# Variants of a nanobody modelled against MsrA

The target is bacterial peptide methionine sulfoxide reductase MsrA.

Target sequence: MNKTEKAVFGGGCFWCTEAIFKRVKGVVSVTPGYAGGEVPHPTYEQVCRGTTGHAEVIEVEYDPQVVSYADLLQVFWYAHDPTTLDRQGNDIGKQYRSIILYASEEQKKQAEASLKNADQSGMFQKPIVTRVEKLEAFFPAEDYHMDYFANNPDQPYCRAVISPKVQHFLRDHMDVLKESD

Starting nanobody, numbered sequentially along the chain: EVQLVESGGGLVQPGGSLRLSCAASGFTFIYRDVIGWVRRAPGKGEELVARLFPNVGDTSYADSVKGRFTISADISKNTAYLQMNSLRVEDTAVYYCAKGDIGGYGDDNYFDRWGQGTLVTVSS

In silico complex, binder last:
Amino acid sequence: MNKTEKAVFGGGCFWCTEAIFKRVKGVVSVTPGYAGGEVPHPTYEQVCRGTTGHAEVIEVEYDPQVVSYADLLQVFWYAHDPTTLDRQGNDIGKQYRSIILYASEEQKKQAEASLKNADQSGMFQKPIVTRVEKLEAFFPAEDYHMDYFANNPDQPYCRAVISPKVQHFLRDHMDVLKESD
Amino acid sequence: EVQLVESGGGLVQPGGSLRLSCAASGFTFIYRDVIGWVRRAPGKGEELVARLFPNVGDTSYADSVKGRFTISADISKNTAYLQMNSLRVEDTAVYYCAKGDIGGYGDDNYFDRWGQGTLVTVSS
């Protein structure tokens, strides 16, 4: 494995987005964290209270020879509901907003094009409200958030919310998945 | 400052009912909280009596109270409740309201805030 690249997305609870993106072919690692706000080094509790301006996000490290940024953007649209302002299902607040945080002008251009195409495709019943913003800083979440769904499958939120989303994704998008190890 | 304040305890006869309340002060309950009721009876350790995950509506109860106690919360009123029916002498204890976040599930420390407790005495 040679050079990798990074992409940052917010699409609701980062346990959900982490669980999905970890299964994508060409993804090397996924780190849950916080970005898009102004408070440095936020804690999970501060972010959950909605006082930091941050979104729950994931930082996706990927091999661009296997999966492209455009491909990851398609996974992003499949992985959450981008039509609900400042919420994802029953998770209400700015921390759960749909957001793409770009690190380069090339990522900005691709994100904007992908958003336009998704919005015009008819795949959603409502307009896409996803923010496309410059990435300023990414703060990794506390260690216990890493691989949370895999480590806590019986947790009530994981069973009721995450597991159905993951199973739906696995059934409908097998062509982008890693081979079972 | 940040507190959980229990109320509704007192003296009740066997077979009676009480409703405990837990109000958050200095912060608000959110749907991502885990809310619990823990009791400490004389000569016994702490017992997790009931637990609620408000975001998904999941509840669990200790076997000793199952079918008699009901945990609930009204997030809009910033208050959690424990409805205690068919009370027994064995239910005599100090009852504590506790809160954590769903990220701490399965950890011995998943409750990060505790009330001062309210005494429930079940006696003839």

All structures and binding effects are computed predictions, not experimental measurements.

## Round 1: p.Gly103Glu

With p.Gly103Glu, predicted affinity falls far below that of the starting design, the first reference. Binder Gly103, in CDR3, only grazes target Trp15, Tyr144 and Tyr148. The variant cannot be placed reliably, perhaps because glutamate is too large or too polar for this aromatic site.

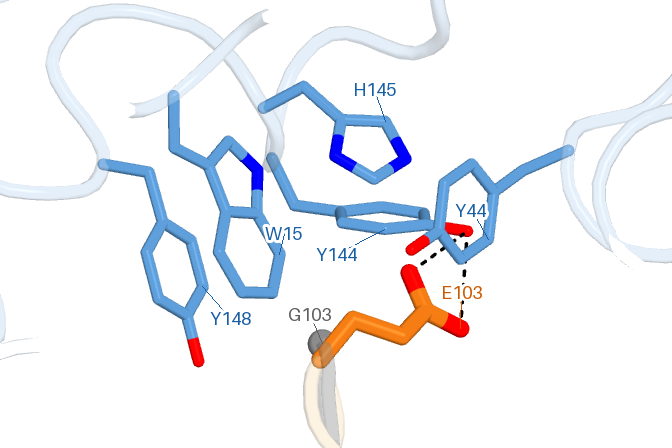
Close-up of p.Gly103Glu, with the old residue gray, the new side chain orange and target Trp15, Tyr44, Tyr144, His145 and Tyr148 blue. In every panel, a dashed line is a polar contact in that particular model; a bond that most other predictions lack is treated as absent in the text.

## Round 2: p.Gly103Arg

The p.Gly103Arg mutation is predicted to be strongly affinity-reducing. Again, no dependable complex emerges. Since both charges fare badly beside the same target rings, bulk or the cost of burying a charge is the likelier obstacle.

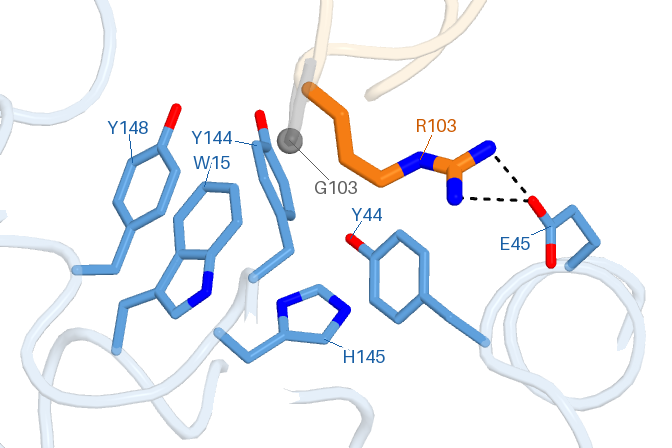
Binder p.Gly103Arg with target Trp15, Tyr44, Glu45, Tyr144, His145 and Tyr148.

## Round 3: p.Arg32Tyr

For p.Arg32Tyr, the prediction is much weaker binding. Binder Arg32, in CDR1, forms a salt bridge with target Asp91, hydrogen-bonds to Tyr44 and Tyr157, and rests against Cys13 and Tyr96. The variant's placement is uncertain, plausibly because a neutral ring cannot reproduce this charged network.

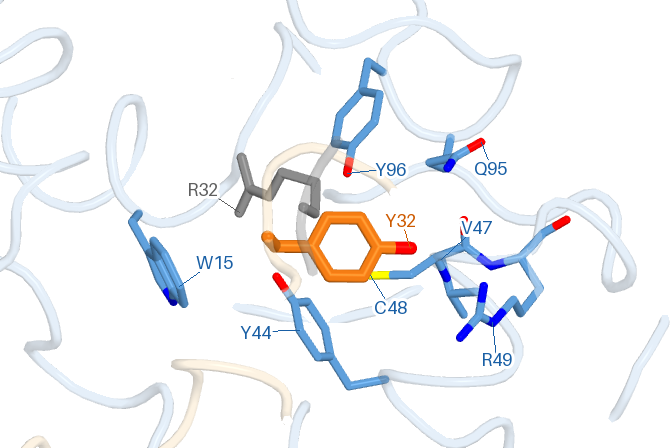
Binder p.Arg32Tyr, overlaid on the reference pose, with target Trp15, Tyr44, Cys48 and Tyr96.

## Round 4: p.Gly103Ala

The p.Gly103Ala variant is predicted to bind more readily than the reference, and replaces it. Where glycine makes only glancing contact, binder Ala103 fits against target Trp15 and Tyr44 and forms a backbone hydrogen bond to Tyr148. A like-charge approach between binder Asp112 and target Glu45 also disappears. A methyl group seems to fill a space unsuited to long, charged side chains.

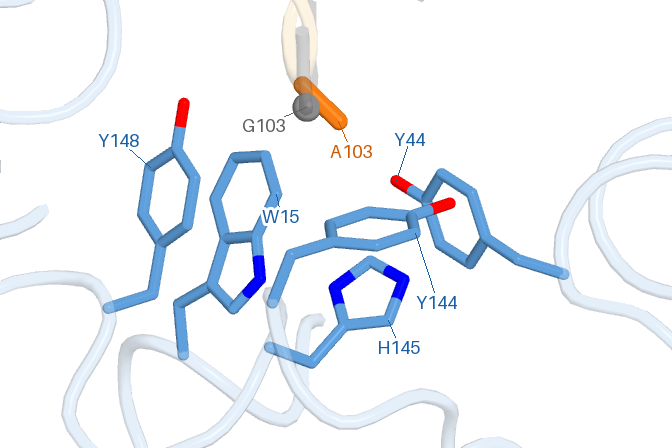
Binder p.Gly103Ala with target Trp15, Tyr44, Tyr144, His145 and Tyr148.

## Round 5: p.Ile30Asp/p.Arg51Leu

With p.Ile30Asp/p.Arg51Leu, predicted affinity falls sharply. In the reference, binder Ile30 (CDR1) lies against target Cys48 and Arg49, while binder Arg51 (CDR2) brushes target Pro156. Lost nonpolar packing at position 30 may matter, but the variant has no reliable pose and the two effects cannot be separated.

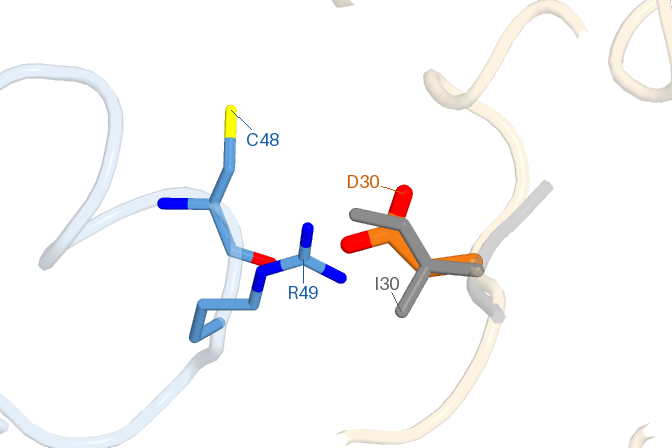
Binder p.Ile30Asp, overlaid on the reference pose, with target Cys48 and Arg49.

## Round 6: p.Arg32Gly/p.Tyr105Gly

The p.Arg32Gly/p.Tyr105Gly pair is modelled as strongly affinity-reducing. It strips away the binder arginine that pairs with target Asp91 and the CDR3 ring that covers target Gln155 and Pro156, leaving the complex unresolved. Missing contacts and more flexible loops could both contribute.

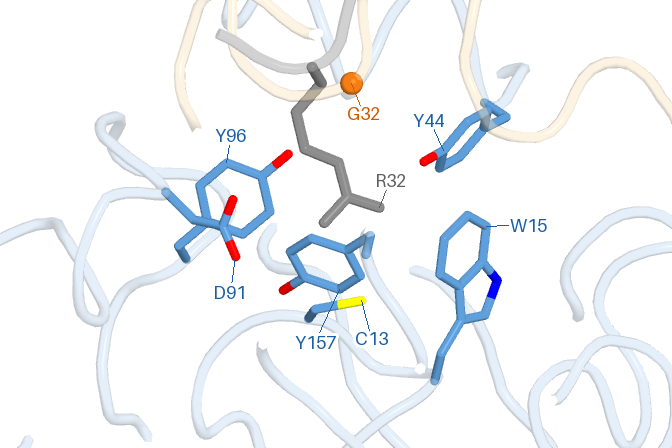
Binder p.Arg32Gly, overlaid on the reference pose, with target Tyr44, Asp91, Tyr96 and Tyr157.

## Round 7: p.Asn55Gln/p.Val56Pro

For p.Asn55Gln/p.Val56Pro, the prediction is reduced binding. In CDR2, binder Gln55 touches target Asn90 and Tyr157 but lacks asparagine's hydrogen bond to Asp91 and backbone hydrogen bond to Asn90. Binder Pro56 keeps contact with target Ala160 and exchanges Tyr157 for Pro156.

Elsewhere, binder Ala103 loses its bond to target Tyr148, while binder Arg32 gains one to target Tyr96. The net loss of hydrogen bonds may explain the decline.

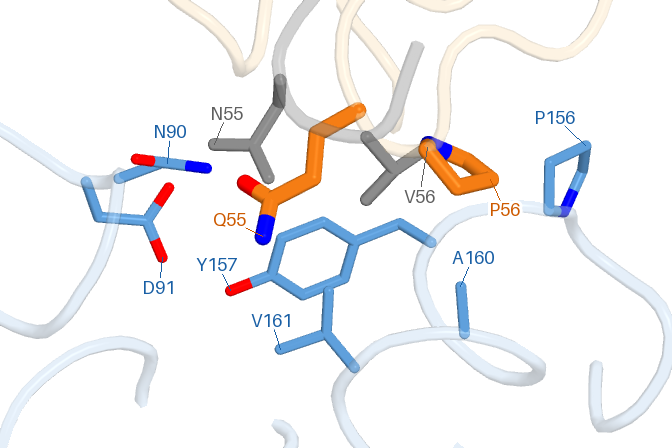
Binder p.Asn55Gln/p.Val56Pro with target Asn90, Asp91, Pro156, Tyr157 and Ala160.

## Round 8: p.Tyr105Leu

The p.Tyr105Leu variant is expected to bind about as readily as the reference, which is retained. Leucine keeps contact with target Pro156 but not Gln155, which binder Ile102 now packs against. Binder Phe53 shifts from target Pro156 to Tyr157, as binder Val56 and Ile102 leave that ring. This redistribution may compensate for the smaller side chain.

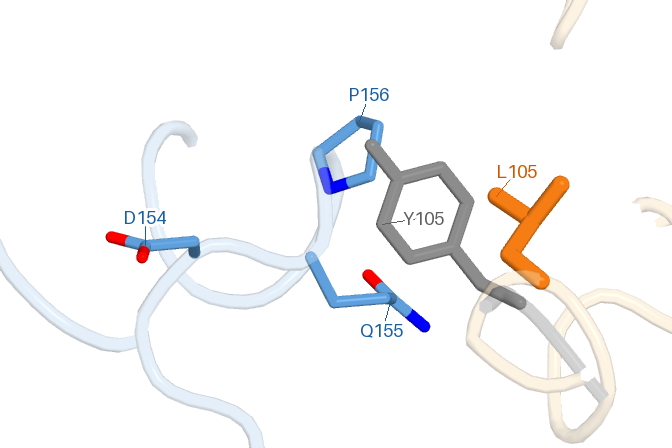
Binder p.Tyr105Leu with target Asp154, Gln155 and Pro156.

## Round 9: p.Ile30Glu/p.Ala103Val

With p.Ile30Glu/p.Ala103Val, computed affinity drops steeply, and no trustworthy pose results. Branched valine may crowd target Trp15 and Tyr44 where alanine fits, while glutamate replaces a nonpolar contact with target Cys48 and Arg49. Either mutation could be responsible.

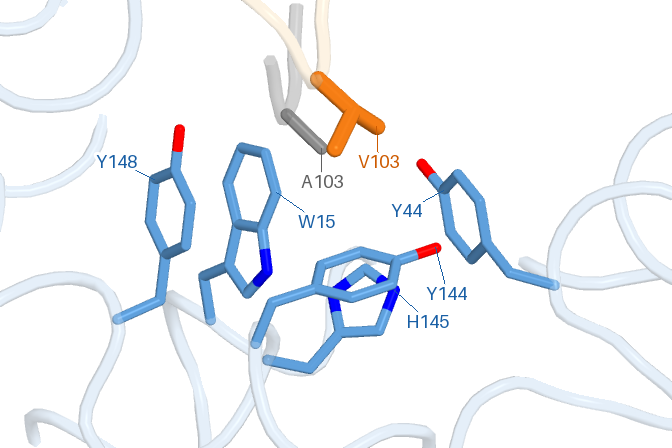
Binder p.Ala103Val with target Trp15, Tyr44, Tyr144, His145 and Tyr148.

## Round 10: p.Asp33Tyr/p.Asp58Ser

The p.Asp33Tyr/p.Asp58Ser pair is predicted to be affinity-reducing. In the reference, binder Asp33 (CDR1) and Asp58 (CDR2) form salt bridges with target Arg49 and Arg159, respectively. The variant's geometry is uncertain, but neutral replacements cannot keep either charge pair, a plausible cause of the loss.

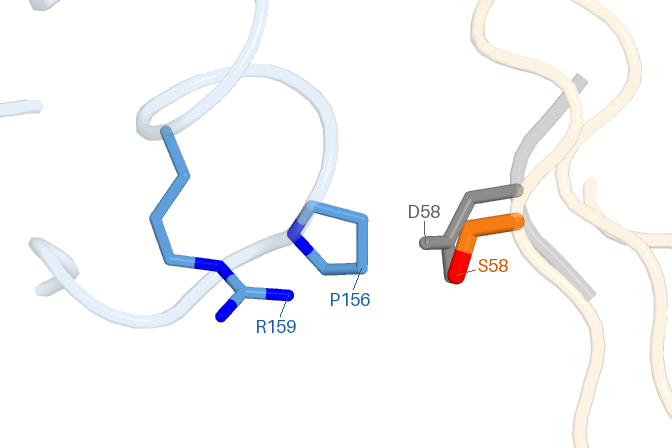
Binder p.Asp58Ser with target Pro156 and Arg159.

## Round 11: p.Ile30Asn/p.Asn55Ile

For p.Ile30Asn/p.Asn55Ile, the prediction is greatly reduced binding, without a well-defined complex. A polar amide replaces the isoleucine against target Cys48 and Arg49, and a hydrocarbon replaces the amide bonded to target Asp91. Either or both may mismatch the local chemistry.

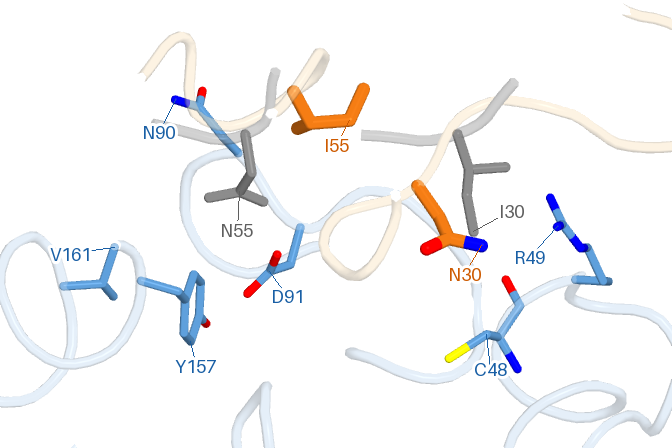
Binder p.Ile30Asn/p.Asn55Ile, overlaid on the reference pose, with target Cys48, Arg49, Asn90, Asp91 and Tyr157.

## Round 12: p.Arg51Trp/p.Asp101Val

The p.Arg51Trp/p.Asp101Val variant is predicted to bind far less readily than the reference. Before mutation, binder Arg51 scarcely reaches target Pro156, and binder Asp101 (CDR3) leans on target Tyr44. The variant cannot be positioned with confidence, and these modest contacts do not explain so large a loss.

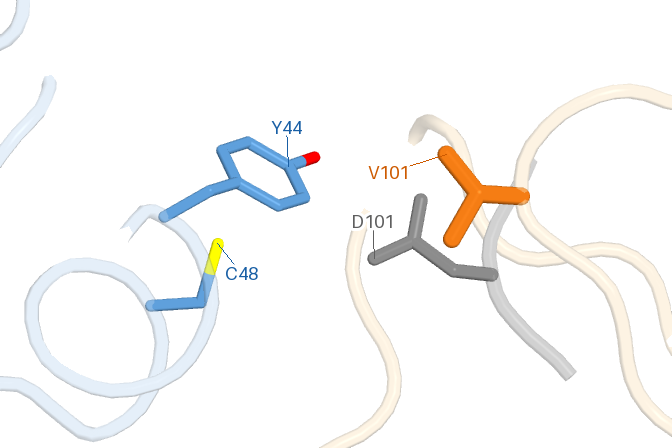
Binder p.Asp101Val with target Tyr44 and Cys48.

## Round 13: p.Phe53Pro/p.Asp101Glu

With p.Phe53Pro/p.Asp101Glu, modelled affinity falls heavily, and the binding mode is unclear. Proline removes the CDR2 ring that meets target Pro156 and may distort the loop, while glutamate lengthens the acidic side chain beside target Tyr44. Neither effect is isolated.

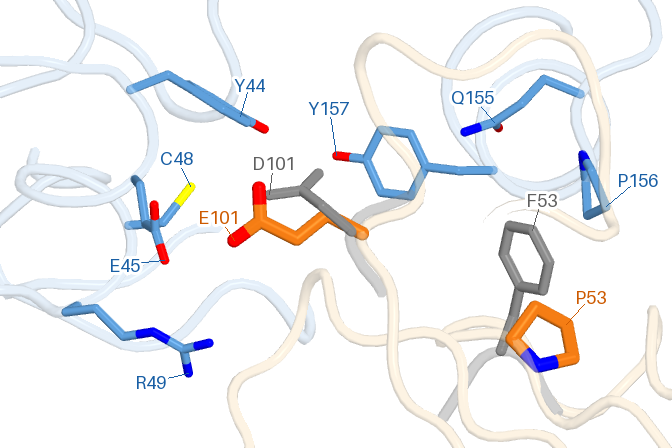
Binder p.Phe53Pro/p.Asp101Glu, overlaid on the reference pose, with target Tyr44, Glu45, Pro156 and Tyr157.

## Round 14: p.Val56Ile

The p.Val56Ile mutation is computed to be roughly affinity-neutral and is not adopted in this round. The larger side chain adds target Pro156 to its contacts with Tyr157 and Ala160. Binder Arg32 gains a hydrogen bond to target Tyr96, but binder Asp58 loses its packing against target Pro156, so the changes may cancel.

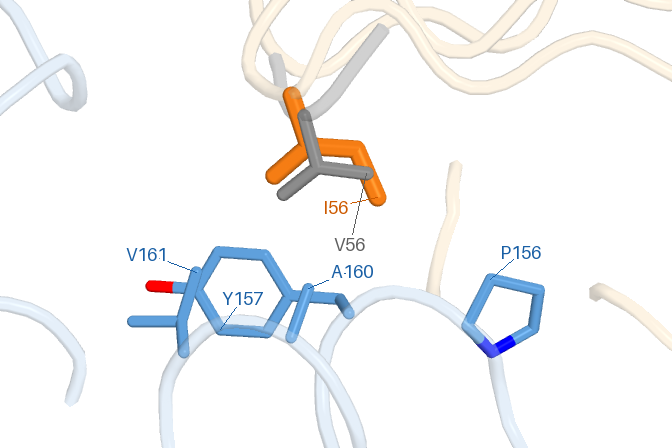
Binder p.Val56Ile with target Pro156, Tyr157, Ala160 and Val161.

## Round 15: p.Tyr31Asn/p.Asp101Leu

For p.Tyr31Asn/p.Asp101Leu, the prediction is enhanced binding, and the variant becomes the reference. In CDR1, binder Tyr31 only skims target Asn90 and Ile92, whereas asparagine hydrogen-bonds to the Asn90 backbone. Binder Leu101 keeps contact with target Tyr44 and adds Glu45. Binder Arg32 gains packing against target Cys13 and Cys48 and trades its hydrogen bond to Tyr44 for one to Tyr96.

The new bond to the backbone and the removal of an acid near target Glu45 could each help, though their shares are unknown.

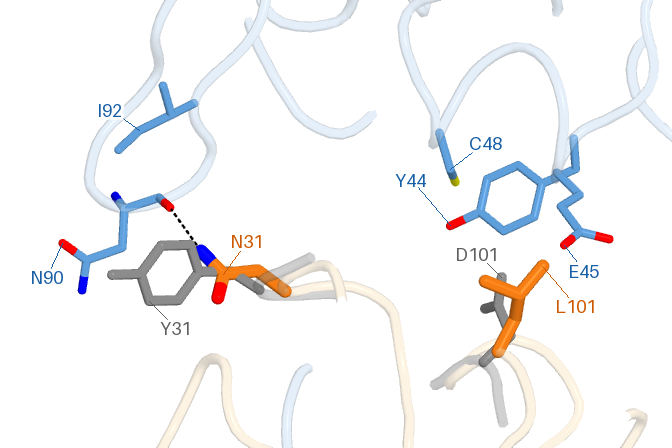
Binder p.Tyr31Asn/p.Asp101Leu with target Tyr44, Glu45, Cys48, Asn90 and Ile92.

## Round 16: p.Val56Ile/p.Gly104His

The p.Val56Ile/p.Gly104His variant is predicted to bind far more readily than the reference, and both mutations are kept. Binder Ile56 touches target Pro156, Tyr157 and Ala160, as valine does in this background. In CDR3, binder His104 settles against target Tyr144, where glycine has no lasting contact. Binder Arg32 regains its bond to target Tyr44 but leaves Cys13, and binder Asp33 loses its salt bridge with target Arg49.

The neutral result of round 14 points toward histidine as the source of the gain, but the background differs and a joint effect remains possible.

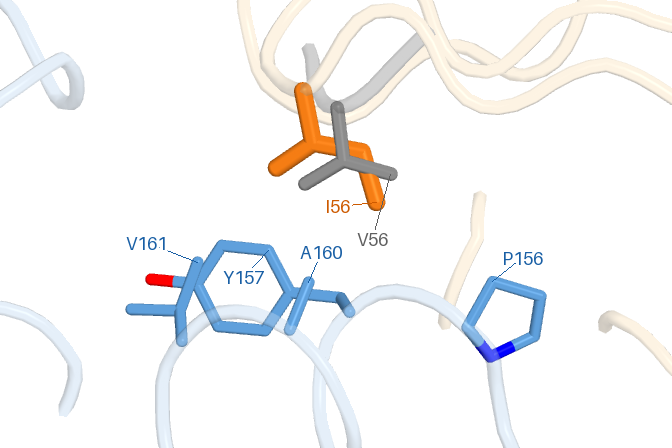
Binder p.Val56Ile with target Pro156, Tyr157, Ala160 and Val161.

## Final design: p.Tyr31Asn/p.Val56Ile/p.Asp101Leu/p.Gly103Ala/p.Gly104His

The round 16 variant ranks highest, with a confidently modelled interface and predicted binding far better than that of the starting design.

Final sequence: EVQLVESGGGLVQPGGSLRLSCAASGFTFINRDVIGWVRRAPGKGEELVARLFPNIGDTSYADSVKGRFTISADISKNTAYLQMNSLRVEDTAVYYCAKGLIAHYGDDNYFDRWGQGTLVTVSS

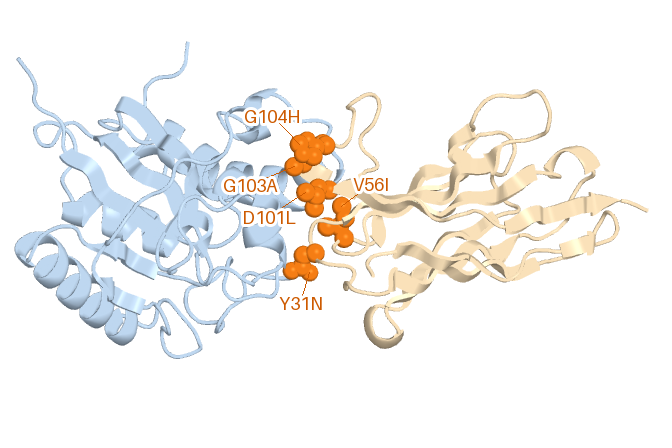
The final complex, with the target pale blue, the binder pale orange and side chains that differ from the start as orange spheres.

## What the predictions favor

At target Trp15, Tyr44, Tyr144 and Tyr148, the predictions favor a closely fitting, largely nonpolar CDR3. Binder Ile102 supplies packing and backbone hydrogen bonds, and position 103 does best with alanine. Leucine at 101 and histidine at 104 extend the contact, although each is supported only as part of a pair.

Around target Asn90, Asp91 and Ile92, polar partners are favored: binder Arg32 for its salt bridge, and Asn31 and Asn55 for hydrogen bonds. Hydrophobic binder residues cover the other surfaces, with Ile30 against target Cys48 and Arg49, and binder Phe53, Ile56 and Tyr105 around target Pro156. Valine at 56 and leucine at 105 fare comparably in single-mutation comparisons.

The clearest changes to avoid in the binder are long, charged residues at 103 and replacement of Arg32. Paired mutations also caution, less decisively, against polar residues at 30, proline at 53 or 56, and removing Asp33 and Asp58 together.